A phenylalanine set among lysines is the landmark of this site, which offers greasy side chains, positive charges and strand backbone close together. The target is a Candidatus Roizmanbacteria protein containing the N-terminal domain of the ATP synthase F1 delta/epsilon subunit, and the binder is a nanobody. Every structure and outcome here is a model's prediction, untested by experiment.

Target: MQDISVTIYGLESVLYKGNVNAITSINEKGKFDILPLHSNFISIVKDYLTLQLKDGSEKKFKLIQGVLKFTDNEASIFLGLEGLKE

Starting nanobody: DVQLVESGGGLVQPGGSLRLSCAASGRTSSLKQVGWFRQAPGKEREFVVAILPLNATIDAVSLEGRFTISRDNAKNTVYLQINSLRPEDTAVYYCASGRSALADDDGDEKEMDYWGQGTLVTVSS

Predicted starting complex, target first:
């Protein structure tokens, strides 16, 4: 069974890295989900990333805005300075 | 060579609030994260919330946002604000810190290099 590999980048360092079953976030069109084997895309992400773990629990990574690139079952999220401001 | 000391636990009424502190000393400059975990009687220790580089935060969704982490770098202290306390929040709360970015597969415990002794929070029923 294949997981999504998630890496969240700040300006100078990795902020979070792990494997998850699903990702949920918000873009300009609204709330969206990413499941394993989702097609490749790039999107703005806003407010949060909800990460569904293998044990069924969920974690919420708080952010203001970032860019998510999903390719080959890997999600890379790039936050920059404005991505973590309140 | 890092020491973590929790404080602030105690007995509280349902619906109340409590603030826990985690004071860090020693070689703290290499730490990438500080998190809070808890262990209720008869249960496995579970993740609550963590603060990451650039004050990014990640929390357990099941706790419904009732647990807020903050950091005072000048004091090398991390705080856990617990609001709307419920009897099921009764647990020993542990501060932990790690030199690696947070991992997800087996919980955050494997990424933690240093652990405090724990502070007991009891919510009356």
């Amino acid at each position: 069974m294949q997981d999504i590999s998630v890496t969240i980048y700040g300006l100078e360092s990795v902020l979070y890295k792990g494997n998850v079953n699903a990702i949920t976030s918000i873009n300009e069109k609204g709330k969206f989900d990413i499941l394993p084997l989702h097609s490749n895309f790039i999107s703005i992400v806003k407010d949060y990333l909800t990460l569904q773990l293998k044990d069924g629990s969920e974690k919420k990574f708080k952010l203001i805005q970032g860019v998510l690139k999903f390719t080959d079952n890997e999600a890379s999220i790039f936050l920059g300075l404005e991505g973590l401001k309140e | 060579d890092v020491q973590l000391v929790e404080s602030g636990g105690g007995l509280v009424q349902p619906g109340g609030s409590l603030r826990l502190s985690c004071a860090a000393s020693g070689r703290t400059s290499s730490l990438k994260q500080v998190g809070w975990f808890r262990q209720a009687p008869g249960k496995e220790r579970e993740f609550v919330v963590a603060i990451l580089p650039l004050n990014a935060t990640i929390d357990a969704v099941s706790l419904e946002g009732r647990f807020t982490i903050s950091r005072d770098n000048a004091k090398n202290t991390v705080y856990l604000q617990i609001n709307s306390l419920r009897p099921e929040d009764t647990a020993v709360y542990y501060c932990a810190s790690g030199r690696s970015a947070l991992a997800d597969d087996d919980g955050d415990e494997k990424e933690m290099d240093y652990w405090g002794q724990g502070t007991l929070v009891t919510v009356s029923s």

Numbering is sequential along each chain, with no antibody scheme. Swaps are always in the binder, and each variant is compared with the baseline, the best design so far. At the outset, CDR2 lies against target K59 through K62, and CDR3 follows target Y16 through N19.

The first variant combines I58V in CDR2 with A103L and D105E in CDR3. I58 rests on target Y16, K59, K60 and F61, A103 grazes target Y16 and K17, and D105 hydrogen-bonds to target N19. Predicted recognition is poorer. L103 and E105 find backbone bonds, but V58 keeps only target K59 and F61, and binder L52 and A56 leave F61. Thinner cover on that ring may be the cost.

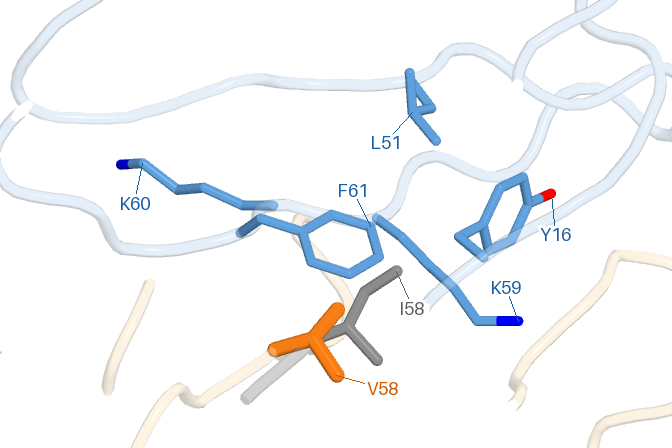
I58V near target Y16 and F61, with the old side chain gray, the new one orange and target residues blue. These views use one predicted model apiece and draw its polar contacts as dashes; the text follows the consensus of the predictions, so the two can differ.

Now I58V joins L102Q and D106G, both in CDR3. L102 lies on target Y16 and bonds to the K17 backbone, while D106 has no stable partner. Predicted affinity drops sharply. The model cannot place the binder reliably, so no contacts explain the loss.

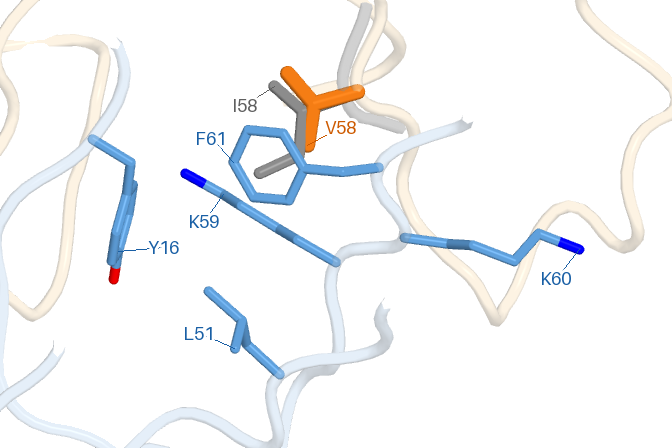
I58V beside target Y16, K59 and F61.

Take D105E with G107I, changing the partner of target N19 and an unengaged CDR3 glycine. The model expects greatly diminished binding and offers no trustworthy pose. A branched residue restricts the backbone more than glycine, which this version of the loop may not tolerate.

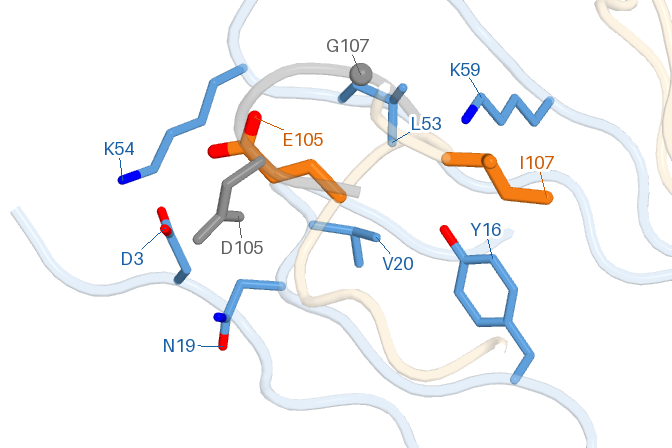
D105E and G107I laid onto the earlier pose, near target Y16, N19 and K59.

Next come I58V, A103L and D105Q, at the positions facing target F61, Y16 and N19. Per the model, they probably impair recognition. Q105 lies on target G18 and bonds to the N19 backbone, yet binder L52 and A56 again leave F61. Glutamate and glutamine at 105 give similar outcomes, casting suspicion on the two shared swaps.

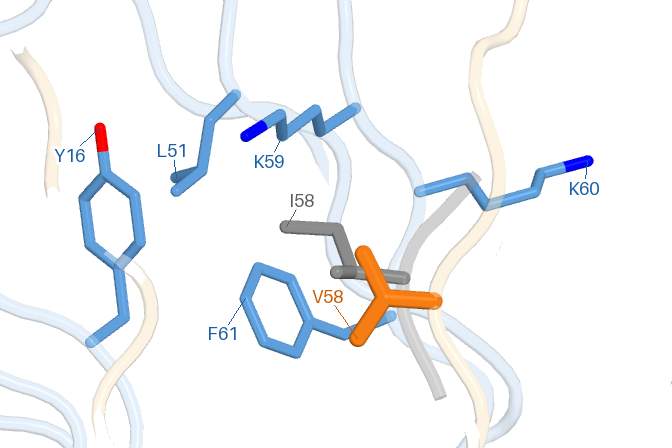
I58V with target Y16, K60 and F61.

A56P and I58L alter two CDR2 residues touching target F61, with A56 also reaching target L84. The prediction is a large regression, with no dependable pose. Proline removes a backbone NH and leucine moves the branch point, so either might disturb the neighbouring strand pairing.

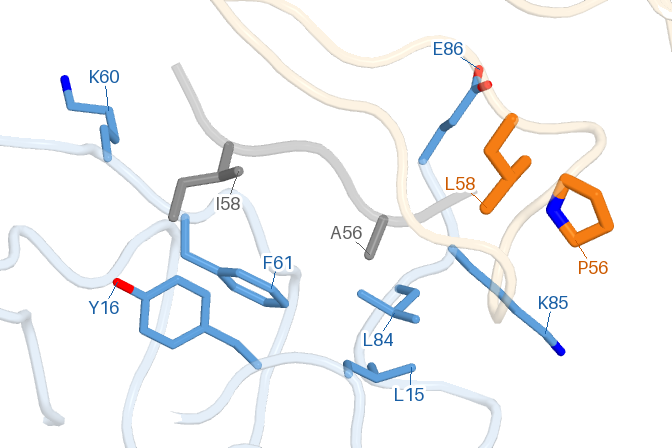
A56P and I58L laid onto the earlier pose, near target F61 and L84.

Consider D104G with D105E. Both aspartates hydrogen-bond to target N19, and D104 also leans on target G18 and L53. Predicted recognition is better, and this pair enters the baseline. The new residues make only glancing contact, but binder A103 settles on target Y16. Perhaps glycine lets the loop relax, though the contacts alone hardly explain the gain.

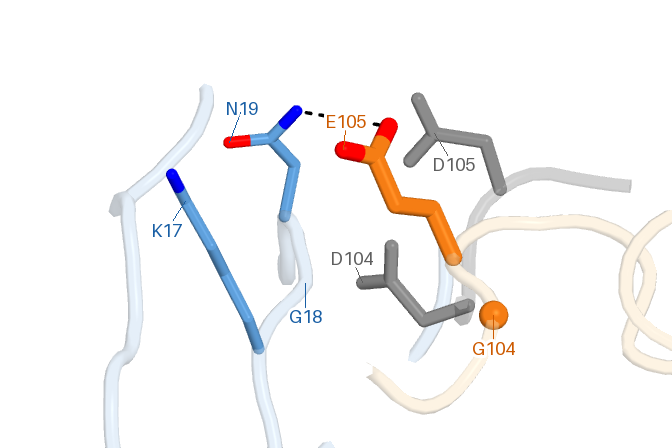
D104G and D105E near target K17, G18 and N19, with the old binder laid onto the new pose.

A101P, D106G and G107I all fall in CDR3, where A101 brushes target V14 and L15, D106 brushes target N19, and G107 is free. Computed affinity falls steeply. The replacements touch only lightly, binder A103 leaves target Y16, and binder D108 loses its salt bridge to target K59. Changing backbone freedom at three places plausibly reshapes the loop.

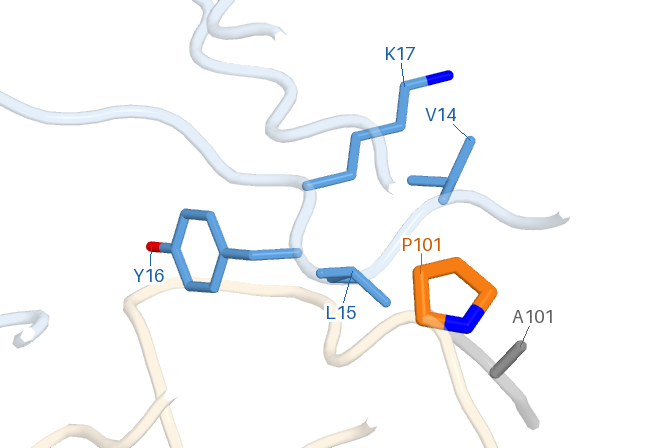
A101P beside target V14 through K17.

The next variant carries T57S, E105L and D108N. T57 pairs its backbone with target K62, E105 skims target N19 and L53, and D108 forms the bridge to target K59. Expected binding is much weaker, and the pose is uncertain. Removing two acids near a lysine-rich surface may contribute.

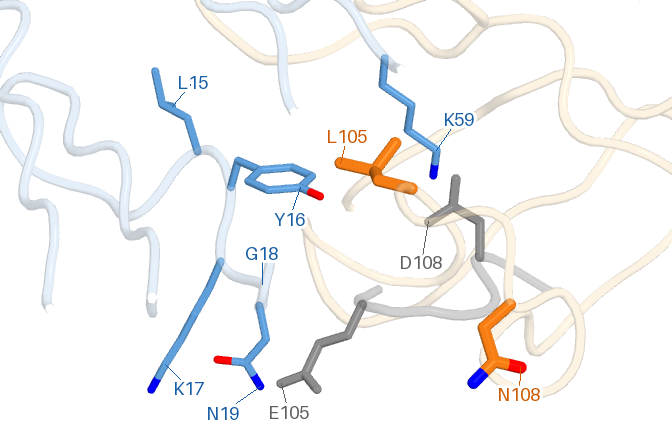
E105L and D108N laid onto the earlier pose, near target N19 and K59.

Now try A56L with G104D. A56 sits on target F61 and L84, and G104 grazes target Y16. The model suggests impaired recognition. L56 reaches target L15, F61 and L79, but binder L52 leaves F61 and I58 leaves target Y16. The added contacts evidently need not add up to a gain.

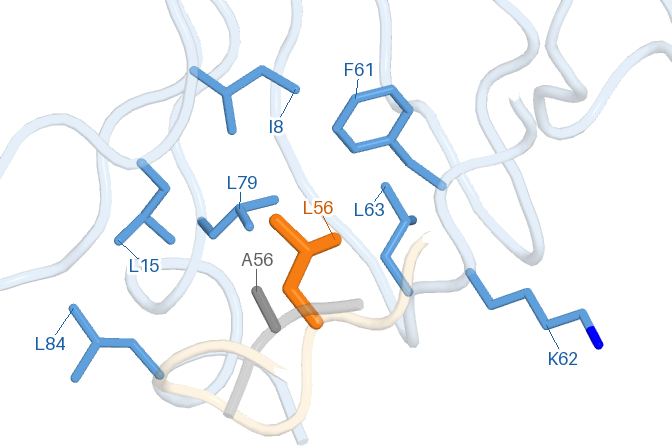
A56L among target L15, F61, L79 and L84.

A56L appears again, with D59E and L102Q. Besides the A56 contact with target F61, this involves D59, which pairs with the target K60 backbone and bridges to K62, and L102, which rests on target K17. The prediction is an improvement, and all three carry forward. The pose shifts, and L56 nestles among target L15, F61, L63 and L79. E59 keeps both bonds and also lies along the two lysines, while Q102 meets target V14 and L15. Leucine may fill the hydrophobic patch better in this pose, but no swap earns sole credit.

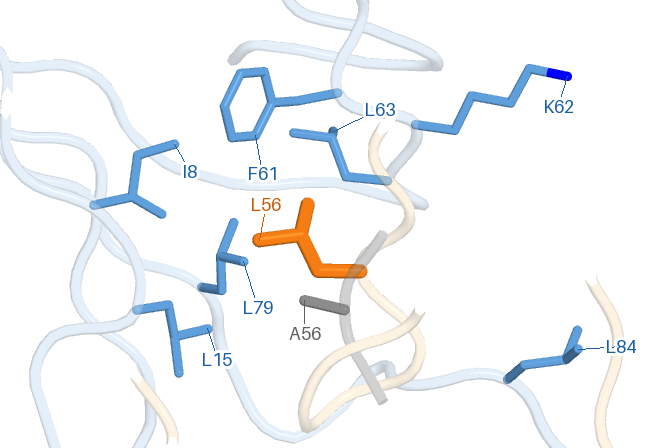
A56L with target L15, F61, L63 and L79.

P53N, L54F and T57R rework CDR2. P53 touches target L15, L54 touches target G10, L11 and L79, and T57 pairs with target K62. Recognition is predicted to be poorer. F54 lies against target L11, E12, L81 and L84, and R57 keeps the backbone bond. However, N53 gives up L15 and binder L56 loses target L63, so the central packing may be loosened.

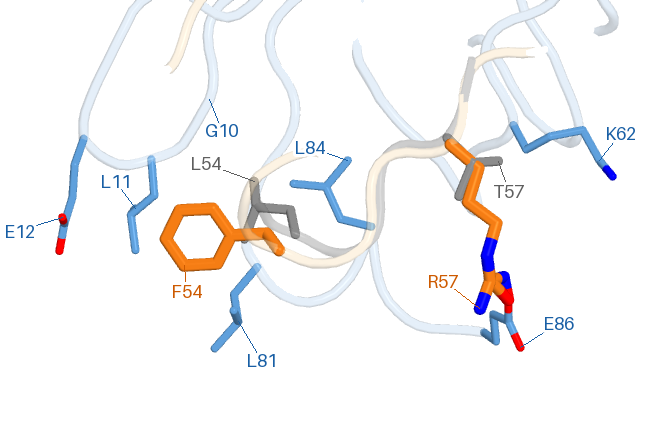
L54F and T57R near target L11, K62 and L84.

Next are L54G, I58V, G104D and G107I. L54 covers target G10, L11 and L79, I58 covers target K59 and F61, and the glycines skim target Y16 and K59 respectively. Predicted affinity rises, giving a new baseline. G54 and D104 make little contact, V58 keeps both partners, and binder A103 pairs with the target K17 backbone. I107 packs against target Y16, K59 and F61 and forms a backbone bond to K59. It may take over space that the smaller valine leaves, which could explain why each has fared badly in variants lacking the other.

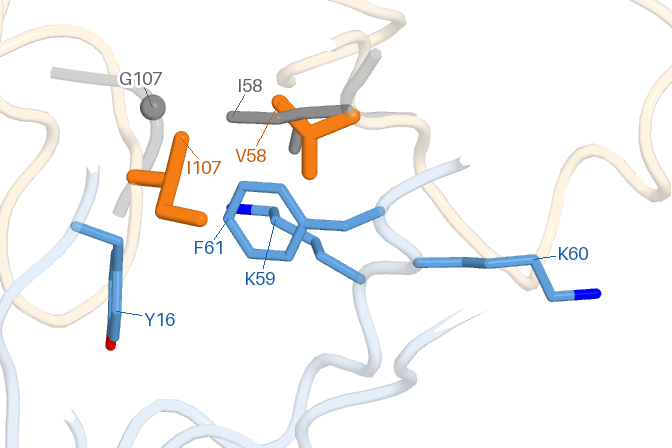
I58V and G107I beside target Y16, K59 and F61.

Take G54R, D104S and D108E. G54 grazes target L84 and K85, D104 grazes target Y16 and K17, and D108 sits near the like-charged target D55. The model expects greatly diminished binding. R54 reaches L84 and E108 has no steady partner, while binder D106 loses its bonds to the target K54 and D55 backbone. That lost anchor may matter more than the relieved repulsion.

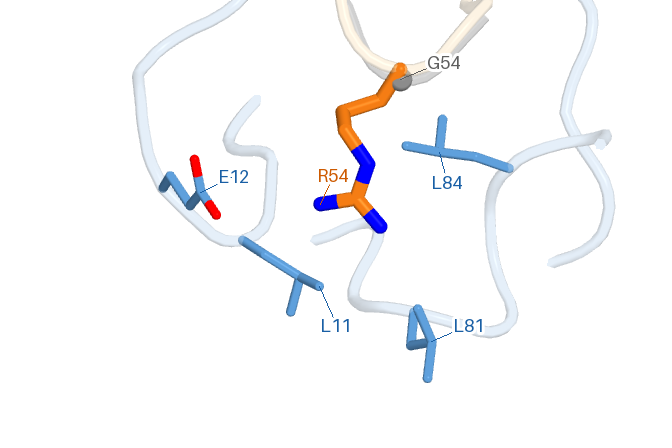
G54R near target L11, E12 and L84.

A103R comes with D104G. A103 pairs with the backbone of target L15 and K17, and D104 only brushes the target. Per the model, recognition probably suffers. R103 loses steady contact, G104 touches lightly, and binder E59 loses its bridge to target K62. Since glycine at 104 has served in an earlier baseline, the bulky, positive arginine is the likelier cause.

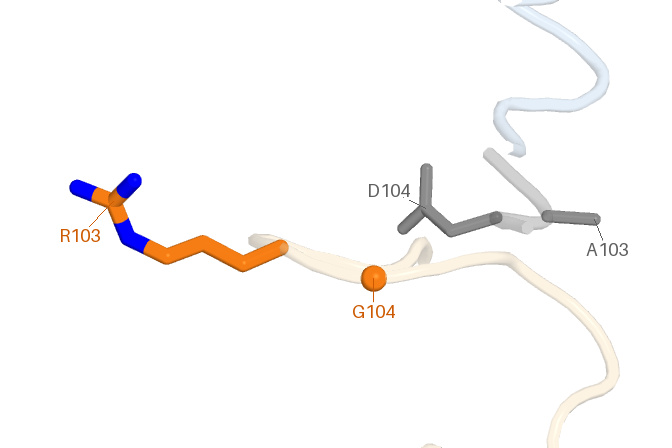
A103R and D104G, with the old binder laid onto the new pose and no target residue close enough to draw.

Consider T57W with D106N. T57 pairs with target K62, and D106 bonds to target K54, D55 and K59. The prediction is a severe regression with no credible pose. Tryptophan's bulk or the lost charge could be responsible, and the two cannot be separated.

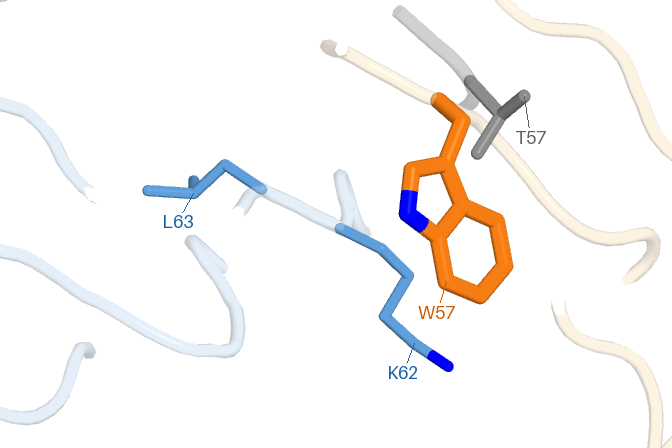
T57W beside target K62 and L63.

Now combine L52I in CDR2 with Q102N, E105Y and D108H. L52 skims target L15 and F61, Q102 rests on target V14 and Y16, E105 runs along target Y16 through N19, and D108 is near target D55. Predicted recognition is far poorer. I52 gains packing on F61, but N102 disengages, Y105 loses G18 and N19, and H108 touches only lightly. CDR3's hold on this strand appears weakened.

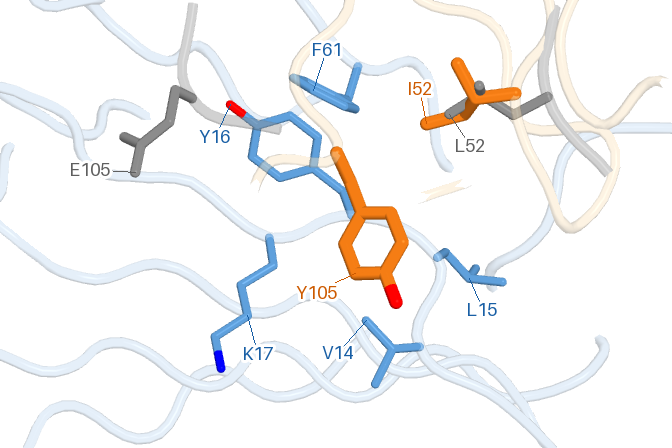
E105Y and L52I near target Y16, K17 and F61, with the old binder laid onto the new pose.

The best design is therefore the baseline carrying L54G, A56L, I58V, D59E, L102Q, D105E and G107I, with aspartate restored at 104. Its predicted binding is far better than the starting design's, and its interface is modelled with confidence.

Final nanobody: DVQLVESGGGLVQPGGSLRLSCAASGRTSSLKQVGWFRQAPGKEREFVVAILPGNLTVEAVSLEGRFTISRDNAKNTVYLQINSLRPEDTAVYYCASGRSAQADEDIDEKEMDYWGQGTLVTVSS

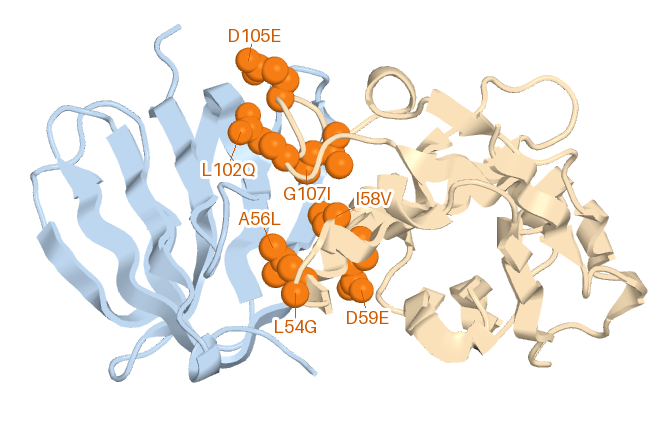
The final complex, with the target pale blue, the binder pale orange and side chains that differ from the start as orange spheres.

What does this target want? The predictions favor aliphatic side chains around its F61: binder L56 reaching toward target L15, L79 and L84, and V58 together with I107, which also covers target Y16. They favor backbone pairing along two strands, with binder T57, E59 and framework V61 against target K62, K60 and E58, and binder A103 and E105 against target L15 through N19. Position 59 suits an acid facing target K62, 103 a small side chain, and 102 and 105 the long polar glutamine and glutamate.

The predictions discourage proline at binder 56 or 101, bulk at 103, and replacing T57, D106 or D108, although each of these is tested only alongside other swaps. Above all, they favor judging neighbours together, since the same swap can appear in both a losing and a winning variant.